# Shaping a minibinder for an SRPBCC domain protein

The target, an SRPBCC domain-containing protein from Alphaproteobacteria: MTTETTLRLERQISLSPEKCFVLWSDPARVADWWGPRDDTGKPFKAHSVDWDVEKGRRWRIGMTAPDGRVFWQEGEFLHIEESRELRFSFRWIDDGGARGPATTVTVKFEADGPGTRLIFIQSGFVDPETRDSHAGGWKECLDRLVLATQYSQEAAT

The starting minibinder, 87 residues long: MDELEEELLEIAAKNPDDPWVQAYARRYLRMRAFLAYLIEHGGDPEEIEELAQYMRIYLYPFMFLIYQFERRFRDDDDDDDDRRRRR

The two are predicted to dock like this:
Amino acid sequence: MTTETTLRLERQISLSPEKCFVLWSDPARVADWWGPRDDTGKPFKAHSVDWDVEKGRRWRIGMTAPDGRVFWQEGEFLHIEESRELRFSFRWIDDGGARGPATTVTVKFEADGPGTRLIFIQSGFVDPETRDSHAGGWKECLDRLVLATQYSQEAAT
Amino acid sequence: MDELEEELLEIAAKNPDDPWVQAYARRYLRMRAFLAYLIEHGGDPEEIEELAQYMRIYLYPFMFLIYQFERRFRDDDDDDDDRRRRR
Repeated sequence: MTTETTLRLERQISLSPEKCFVLWSDPARVADWWGPRDDTGKPFKAHSVDWDVEKGRRWRIGMTAPDGRVFWQEGEFLHIEESRELRFSFRWIDDGGARGPATTVTVKFEADGPGTRLIFIQSGFVDPETRDSHAGGWKECLDRLVLATQYSQEAAT
Repeated sequence: MDELEEELLEIAAKNPDDPWVQAYARRYLRMRAFLAYLIEHGGDPEEIEELAQYMRIYLYPFMFLIYQFERRFRDDDDDDDDRRRRR
């Protein structure tokens, strides 16, 4: 029953766990990849990124769709194990401040040779349909994260 | 009228074979029916407002899937039985 309300995604990343963790711990880096793409492939634009990774701190991120619609998300950091695991709560909020149900995101950074196996888990969805609606967005966010690692490596050369 | 509600119901009508879209729309419609019931029977105004707010937020993650869903149907309306047989 609880597995039907849990989302799990994985990505292979050619950065060490320490460098991969920075993509999640540095708000400037989070701003580069946070958000899916629209029907033409244009990315949502993260803004107002209040993301200070420290246990007990609240976070908040706004995203603007290419069509101008604005979406807000917020949560709290629950567990931080540097270069190994990040866990935070996640909920939507509307323009009037109404808060949706909380879920929990766990990100694990497992060494895979010189790279990282990134494991993304979101749990506590109220039903499988809500889990599935989130899967599409996170798949695209994580694809953008992977692309960001590739551009960063290219820029270093 | 809520644009996201209209978009969900249009996609559900156009895709009767898609079990996920049908289930998502059905859950939304059940909440809408319950909201109407609360309003008709003089339900608690705070509960009415809370359900209405939740119904709007329920549609937010669907907005992302609308875009992905539309890309799939825009790009691939042709019959592709060969890909299905290879599974």

The site on the target centres on strands carrying Met63, Phe71 and Trp92, beside a helix bearing Glu129, Ser133 and His134. The surrounding loops supply Pro36, Phe44 and acidic residues including Asp39, Asp94 and Asp127, while a strand adds the positive Arg69.

All structures here are computer models, and the outcomes are predictions drawn from them, not measurements. Each candidate makes replacements in the binder and is compared with the reference, the best design so far.

## 1. Pro61→Glu and Leu65→Tyr

In the binder's third helix, Pro61 touches target Trp92, Ser133 and His134, and Leu65 touches target Ser133. What do glutamate and tyrosine do here?

Prediction: The pair is expected to help greatly, and this candidate becomes the reference. Glu61 stays against target Trp92, while Tyr65 reaches all three target residues and hydrogen-bonds to His134. Fuller packing or removing proline from a helix could explain the gain.

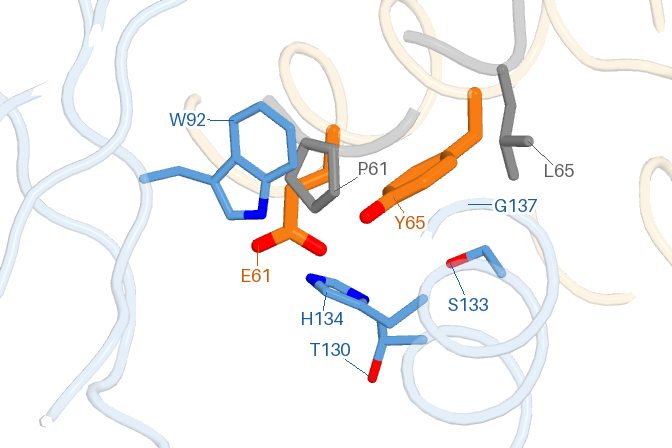
Pro61→Glu and Leu65→Tyr near target Trp92, Ser133 and His134, with the old binder overlaid on the new pose, old side chains gray, new ones orange and target residues blue. The close-ups each come from a single predicted structure, whose polar contacts are dashed; the text goes by what most predictions agree on, which may be fewer bonds.

## 2. Arg56→Asn

Binder Arg56 forms a salt bridge with target Asp94 and rests against target Ala98. Can asparagine stand in?

Prediction: The replacement is expected to hurt. Short, neutral Asn56 only grazes the aspartate, so the lost charge pairing is the likely cost.

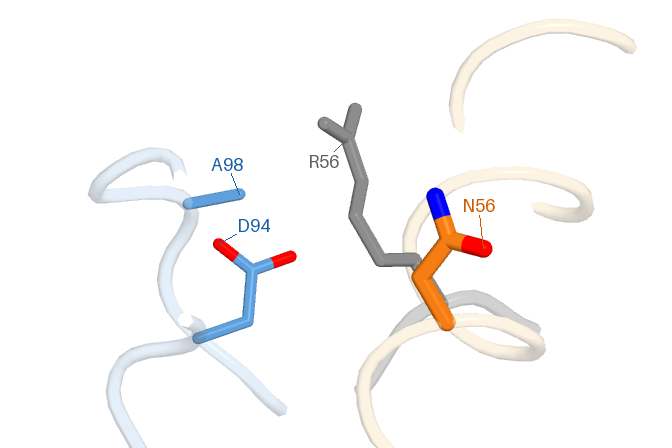
Arg56→Asn beside target Asp94 and Ala98.

## 3. Trp20→Arg

Trp20, in the binder's second helix, lies against target Ser133. How does arginine compare?

Prediction: It is expected to hurt. Arg20 finds no lasting partner, and binder Ala23 and Tyr24 lose touch with target Glu129. The broad tryptophan ring probably helps seat one helix against the other.

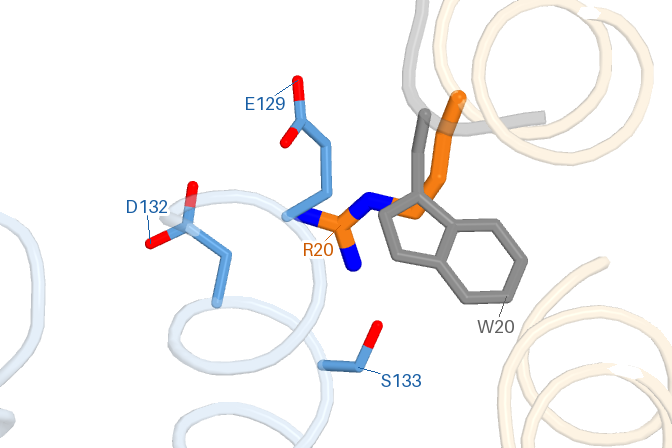
Trp20→Arg with target Glu129, Asp132 and Ser133.

## 4. Glu70→Pro

Binder Glu70 sits in the loop after the third helix, with no stable target contact. What happens with proline?

Prediction: Proline is expected to help and is carried forward. Pro70 nestles against target Asp38 and Asp39, although binder Tyr65 loses its packing with target Trp92 and His134. Removing a negative charge near these aspartates plausibly eases repulsion, and proline may also steady the loop.

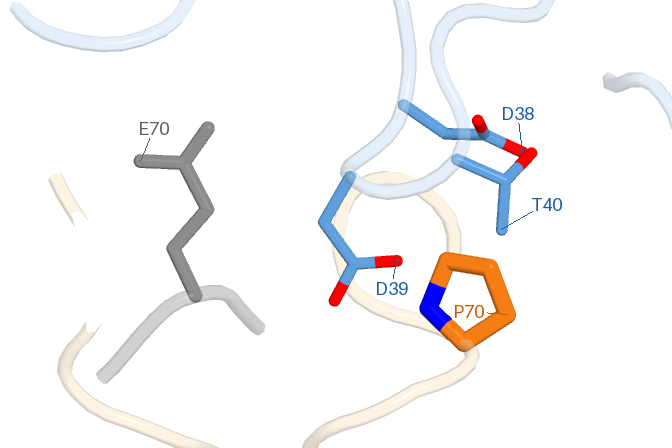
Glu70→Pro near target Asp38, Asp39 and Thr40, with the old binder overlaid on the new pose.

## 5. Gln68→Arg

At the end of the third helix, binder Gln68 touches target Pro36 and Phe44 and shares a backbone hydrogen bond with target Asp39. Does arginine change things?

Prediction: Little difference is expected, so Gln68 stays. Arg68 keeps those contacts, reaches target Gly136 and hydrogen-bonds to the backbone of target Ser133. The added contacts bring no evident benefit.

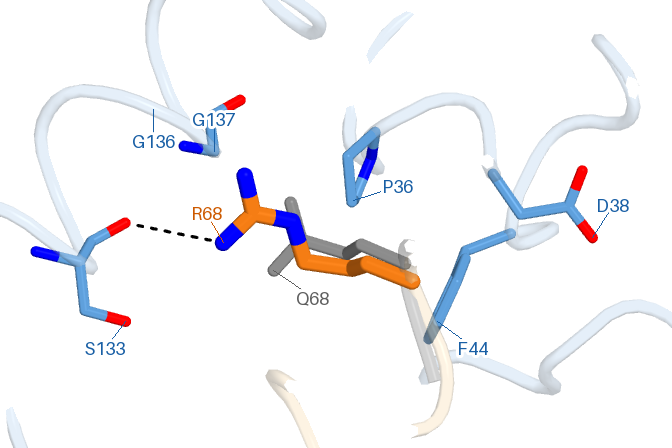
Gln68→Arg among target Pro36, Phe44, Ser133 and Gly136.

## 6. Tyr67→Val and Gln68→His

Binder Tyr67 spans target Phe44, Ala65, Asp67, Arg69 and Phe71, while Gln68 meets target Pro36, Asp39 and Phe44. What if both change?

Prediction: Together they are expected to hurt badly. The binder shifts, Val67 has no steady partner, and His68 moves onto much of the tyrosine's former patch. Giving up position 68's hold on target Pro36 and Asp39 may be the problem, though neither replacement is tested alone.

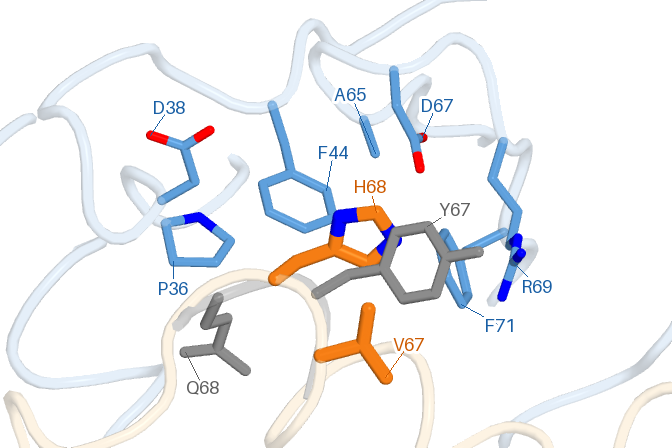
Tyr67→Val and Gln68→His with target Pro36, Phe44, Ala65, Asp67 and Phe71.

## 7. Tyr54→Asp, Phe64→Tyr and Gln68→Asn

Binder Tyr54 touches target Pro101 and Val126 and hydrogen-bonds to target Asp127. Binder Phe64 sits among target Pro36, Phe44, Met63, Phe71 and Trp92, sharing the first two with Gln68. How do these three replacements fare?

Prediction: They are expected to hurt severely, and the model cannot place the binder reliably, leaving no contacts to interpret. An acid near target Asp127, a hydroxyl in a nonpolar pocket and a shorter side chain at 68 are all possible causes.

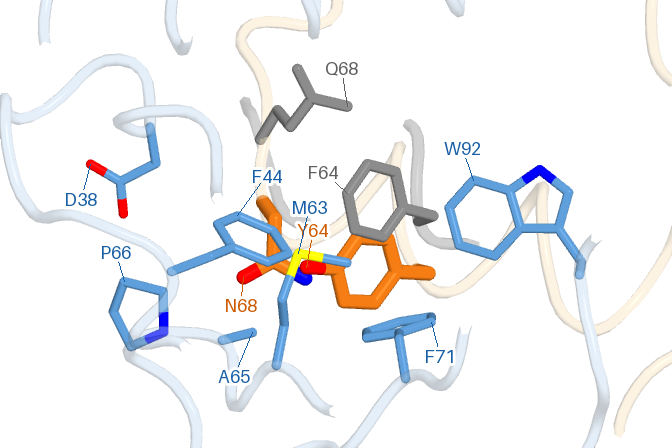
Phe64→Tyr and Gln68→Asn overlaid on the earlier pose, near target Phe44, Met63, Phe71 and Trp92.

## 8. Tyr54→Arg and Phe64→Trp

Binder Tyr54 lies by target Pro101, Val126 and Asp127, and Phe64 occupies the nonpolar pocket. What do arginine and a larger ring bring?

Prediction: This combination is expected to hurt. Trp64 keeps the same pocket partners, but Arg54 makes no stable contact, and binder Ile57 loses target Trp92. The cost could come from the missing tyrosine, crowding by tryptophan, or both.

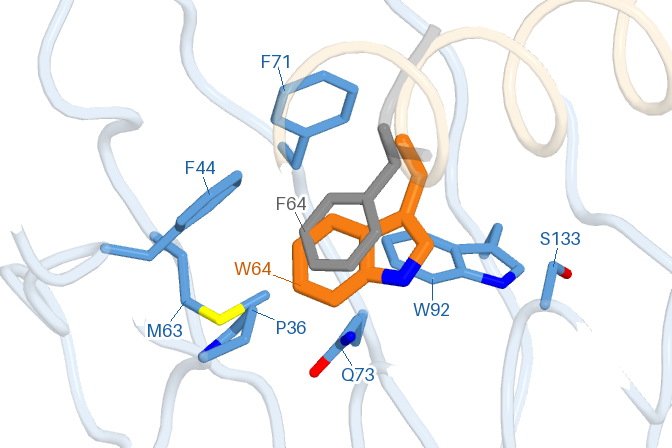
Phe64→Trp among target Pro36, Phe44, Met63, Phe71 and Trp92.

## 9. Tyr67→Ala

The ring of binder Tyr67 covers target Phe44, Ala65, Asp67, Arg69 and Phe71. What follows from trimming it to a methyl group?

Prediction: Alanine is expected to neither help nor hurt, and the reference keeps Tyr67. Ala67 touches only target Phe44, so the ring seems dispensable despite its reach. This suggests that candidate 6 suffers from histidine, or from valine's poor fit in a helix, more than from losing the ring.

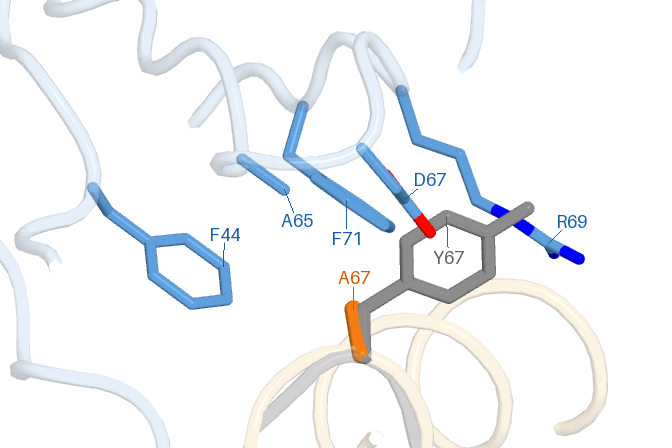
Tyr67→Ala with target Phe44, Ala65, Asp67, Arg69 and Phe71.

## 10. Phe69→Asn and Arg71→Gly

In the binder's loop, Phe69 leans on target Asp39. Binder Arg71 hydrogen-bonds to that aspartate and touches target Thr40. How do smaller residues do?

Prediction: The two are expected to hurt. Asn69 scarcely reaches the aspartate, Gly71 keeps only a hydrogen bond from its backbone, and binder Pro70 loses its contact there too. The loop probably becomes looser and less well packed.

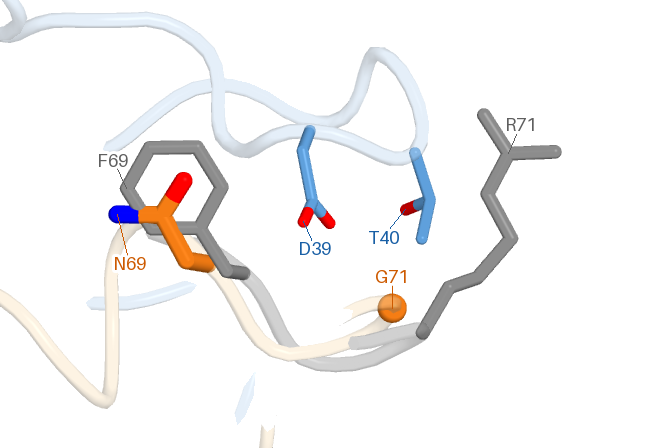
Phe69→Asn and Arg71→Gly beside target Asp39 and Thr40.

## 11. Phe69→Gln and Arg87→Gln

Binder Phe69 touches target Asp39, whereas Arg87, the binder's last residue, has no regular partner. What does glutamine do at both?

Prediction: It is expected to hurt greatly. Gln69 only brushes the aspartate, Gln87 stays unengaged, and binder Tyr67 loses target Phe44. Losing the ring, or a positive charge that complements an acidic target, may matter, but the contacts do not explain so large a drop.

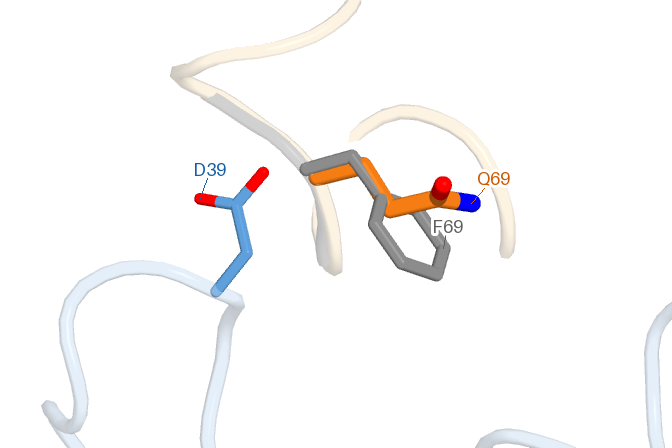
Phe69→Gln next to target Asp39.

## 12. Tyr54→Gln, Ile57→Asp and Gln68→Asp

Binder Ile57 fits against target Trp92, Asp94 and Ala98 to Gly100. Along the same helix, Tyr54 meets target Pro101, Val126 and Asp127, and Gln68 meets target Pro36, Asp39 and Phe44. Do a glutamine and two aspartates suit these places?

Prediction: This set is expected to hurt severely, and no dependable bound arrangement emerges. Plausibly, nonpolar packing is lost and the new acids are repelled by target Asp94 and Asp39.

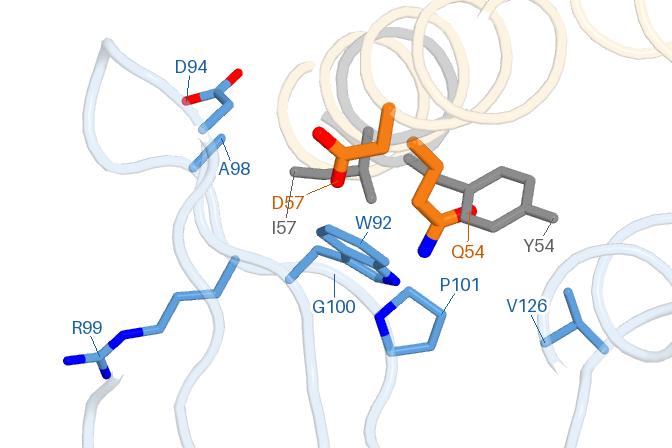
Tyr54→Gln and Ile57→Asp overlaid on the earlier pose, near target Trp92, Asp94, Pro101 and Val126.

## 13. Ile57→Val, Tyr60→Phe and Arg71→Gly

Binder Tyr60 lies on target Phe71 and Trp92 to Asp94, hydrogen-bonding to the target backbone at Trp72 and Ile93. Binder Ile57 also touches target Trp92 and Asp94, and Arg71 holds target Asp39 and Thr40. What if all three are trimmed?

Prediction: The trimming is expected to hurt. Phe60 keeps the packing without the hydrogen bonds, Val57 loses target Asp94, and Gly71 hardly meets target Asp39. Any of these losses could contribute.

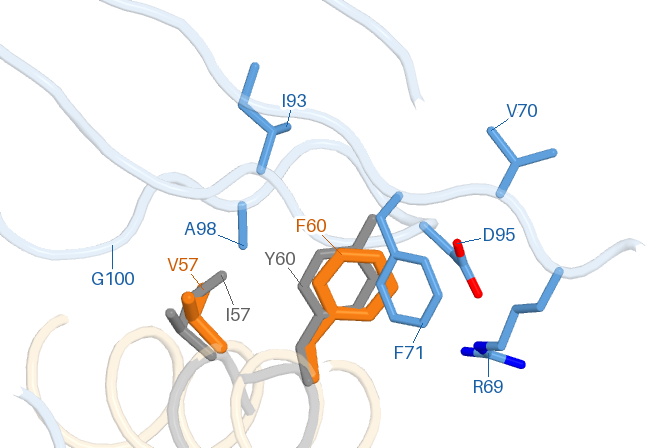
Ile57→Val and Tyr60→Phe with target Phe71, Ile93, Ala98 and Gly100.

## 14. Tyr60→Asn

Binder Tyr60 both packs against and hydrogen-bonds to the target's strands around Phe71 and Ile93. Can a small amide do that job?

Prediction: Here asparagine is expected to hurt. Asn60 makes only glancing contact with target Phe71 and Asp94, apparently too short to reproduce the tyrosine's interactions.

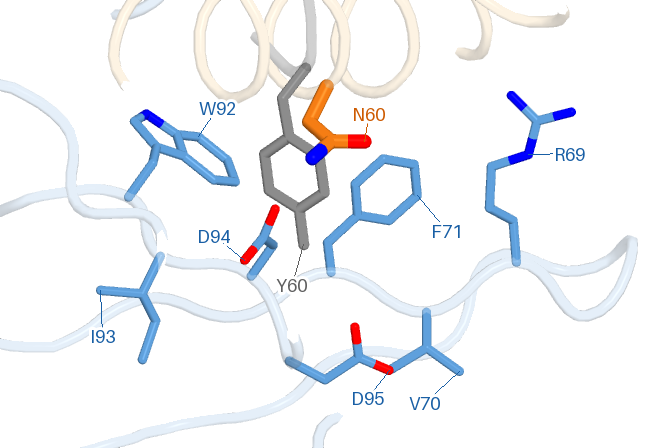
Tyr60→Asn near target Arg69, Phe71, Trp92, Ile93 and Asp94.

## 15. Arg27→Tyr and Ile57→Phe

Arg27, in the binder's second helix, forms a salt bridge with target Asp127, and Ile57 sits against target Trp92 and the following loop. How do aromatic rings fare there?

Prediction: They are expected to hurt. Tyr27 still touches the aspartate but cannot pair with its charge, Phe57 adds target Ile93 and Pro101, and binder Trp20 and Tyr24 lose contacts on the target's helix. The losses along the second helix may outweigh any extra packing.

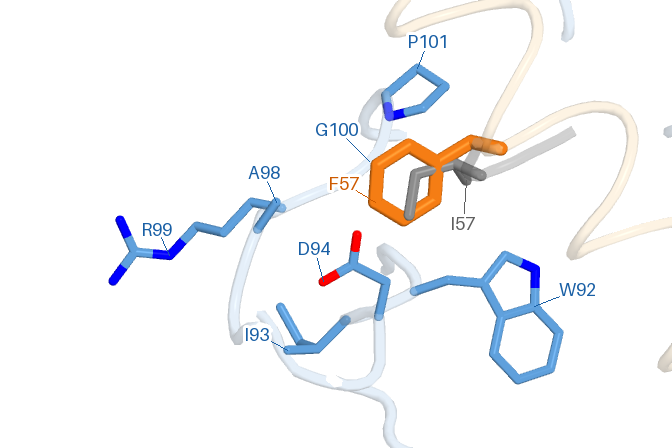
Ile57→Phe against target Trp92, Ile93, Asp94 and Ala98 to Pro101.

## 16. Leu4→Asp, Glu7→Arg and Tyr60→Asn

In the binder's first helix, Leu4 just grazes target Arg69, and Glu7 has no steady contact in the reference. What happens when they change along with Tyr60, which lies on the target's strands?

Prediction: The trio is expected to help, and becomes the reference. Asp4 forms a salt bridge with target Arg69, while Asn60 hydrogen-bonds to that arginine and rests on target Phe71. Arg7 has no lasting target partner. Since Asn60 alone is unfavorable, the first-helix replacements appear to change its setting, perhaps by positioning the target's arginine within reach.

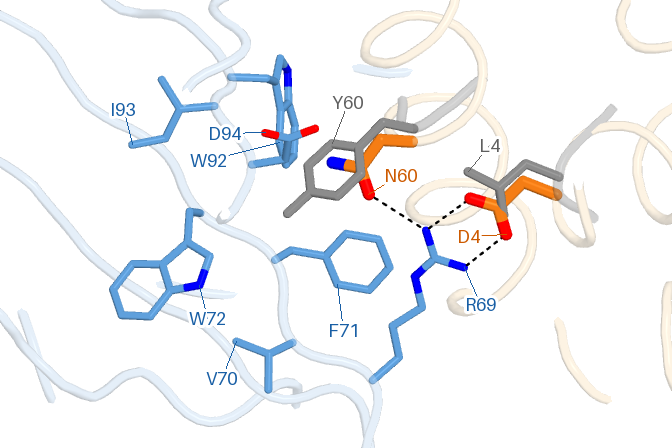
Leu4→Asp and Tyr60→Asn with target Arg69, Phe71 and Trp92.

## What does this target want from a binder?

Candidate 16 is the best overall and is predicted to be far better than the start. It carries Leu4→Asp, Glu7→Arg, Tyr60→Asn, Pro61→Glu, Leu65→Tyr and Glu70→Pro.

Its sequence: MDEDEERLLEIAAKNPDDPWVQAYARRYLRMRAFLAYLIEHGGDPEEIEELAQYMRIYLNEFMFYIYQFPRRFRDDDDDDDDRRRRR

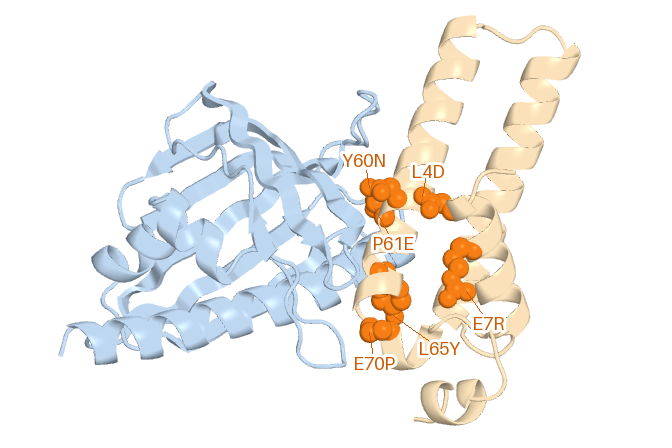
The whole final complex, with the target pale blue, the binder pale orange and side chains that differ from the start as orange spheres.

The predictions favor a third helix that presents Phe64 to the target's nonpolar pocket, Ile57 to target Trp92 and Tyr54 to target Pro101, although these positions are only tested in combinations. They also favor Glu61 with Tyr65, and a large ring at binder position 20 against the target's helix.

Around that core, they favor complementary charges: binder Arg56 and Arg27 facing target Asp94 and Asp127, and binder Asp4 facing target Arg69. Binder position 60 suits tyrosine, or asparagine when Asp4 and Arg7 accompany it. Beside target Asp39, the preferred binder loop has Phe69, Pro70 and Arg71. Alanine at binder position 67 and arginine at 68 are each tolerated.

The predictions argue against placing acids near the target's aspartates, stripping that loop of its large side chains, and assuming that more contacts make a better design.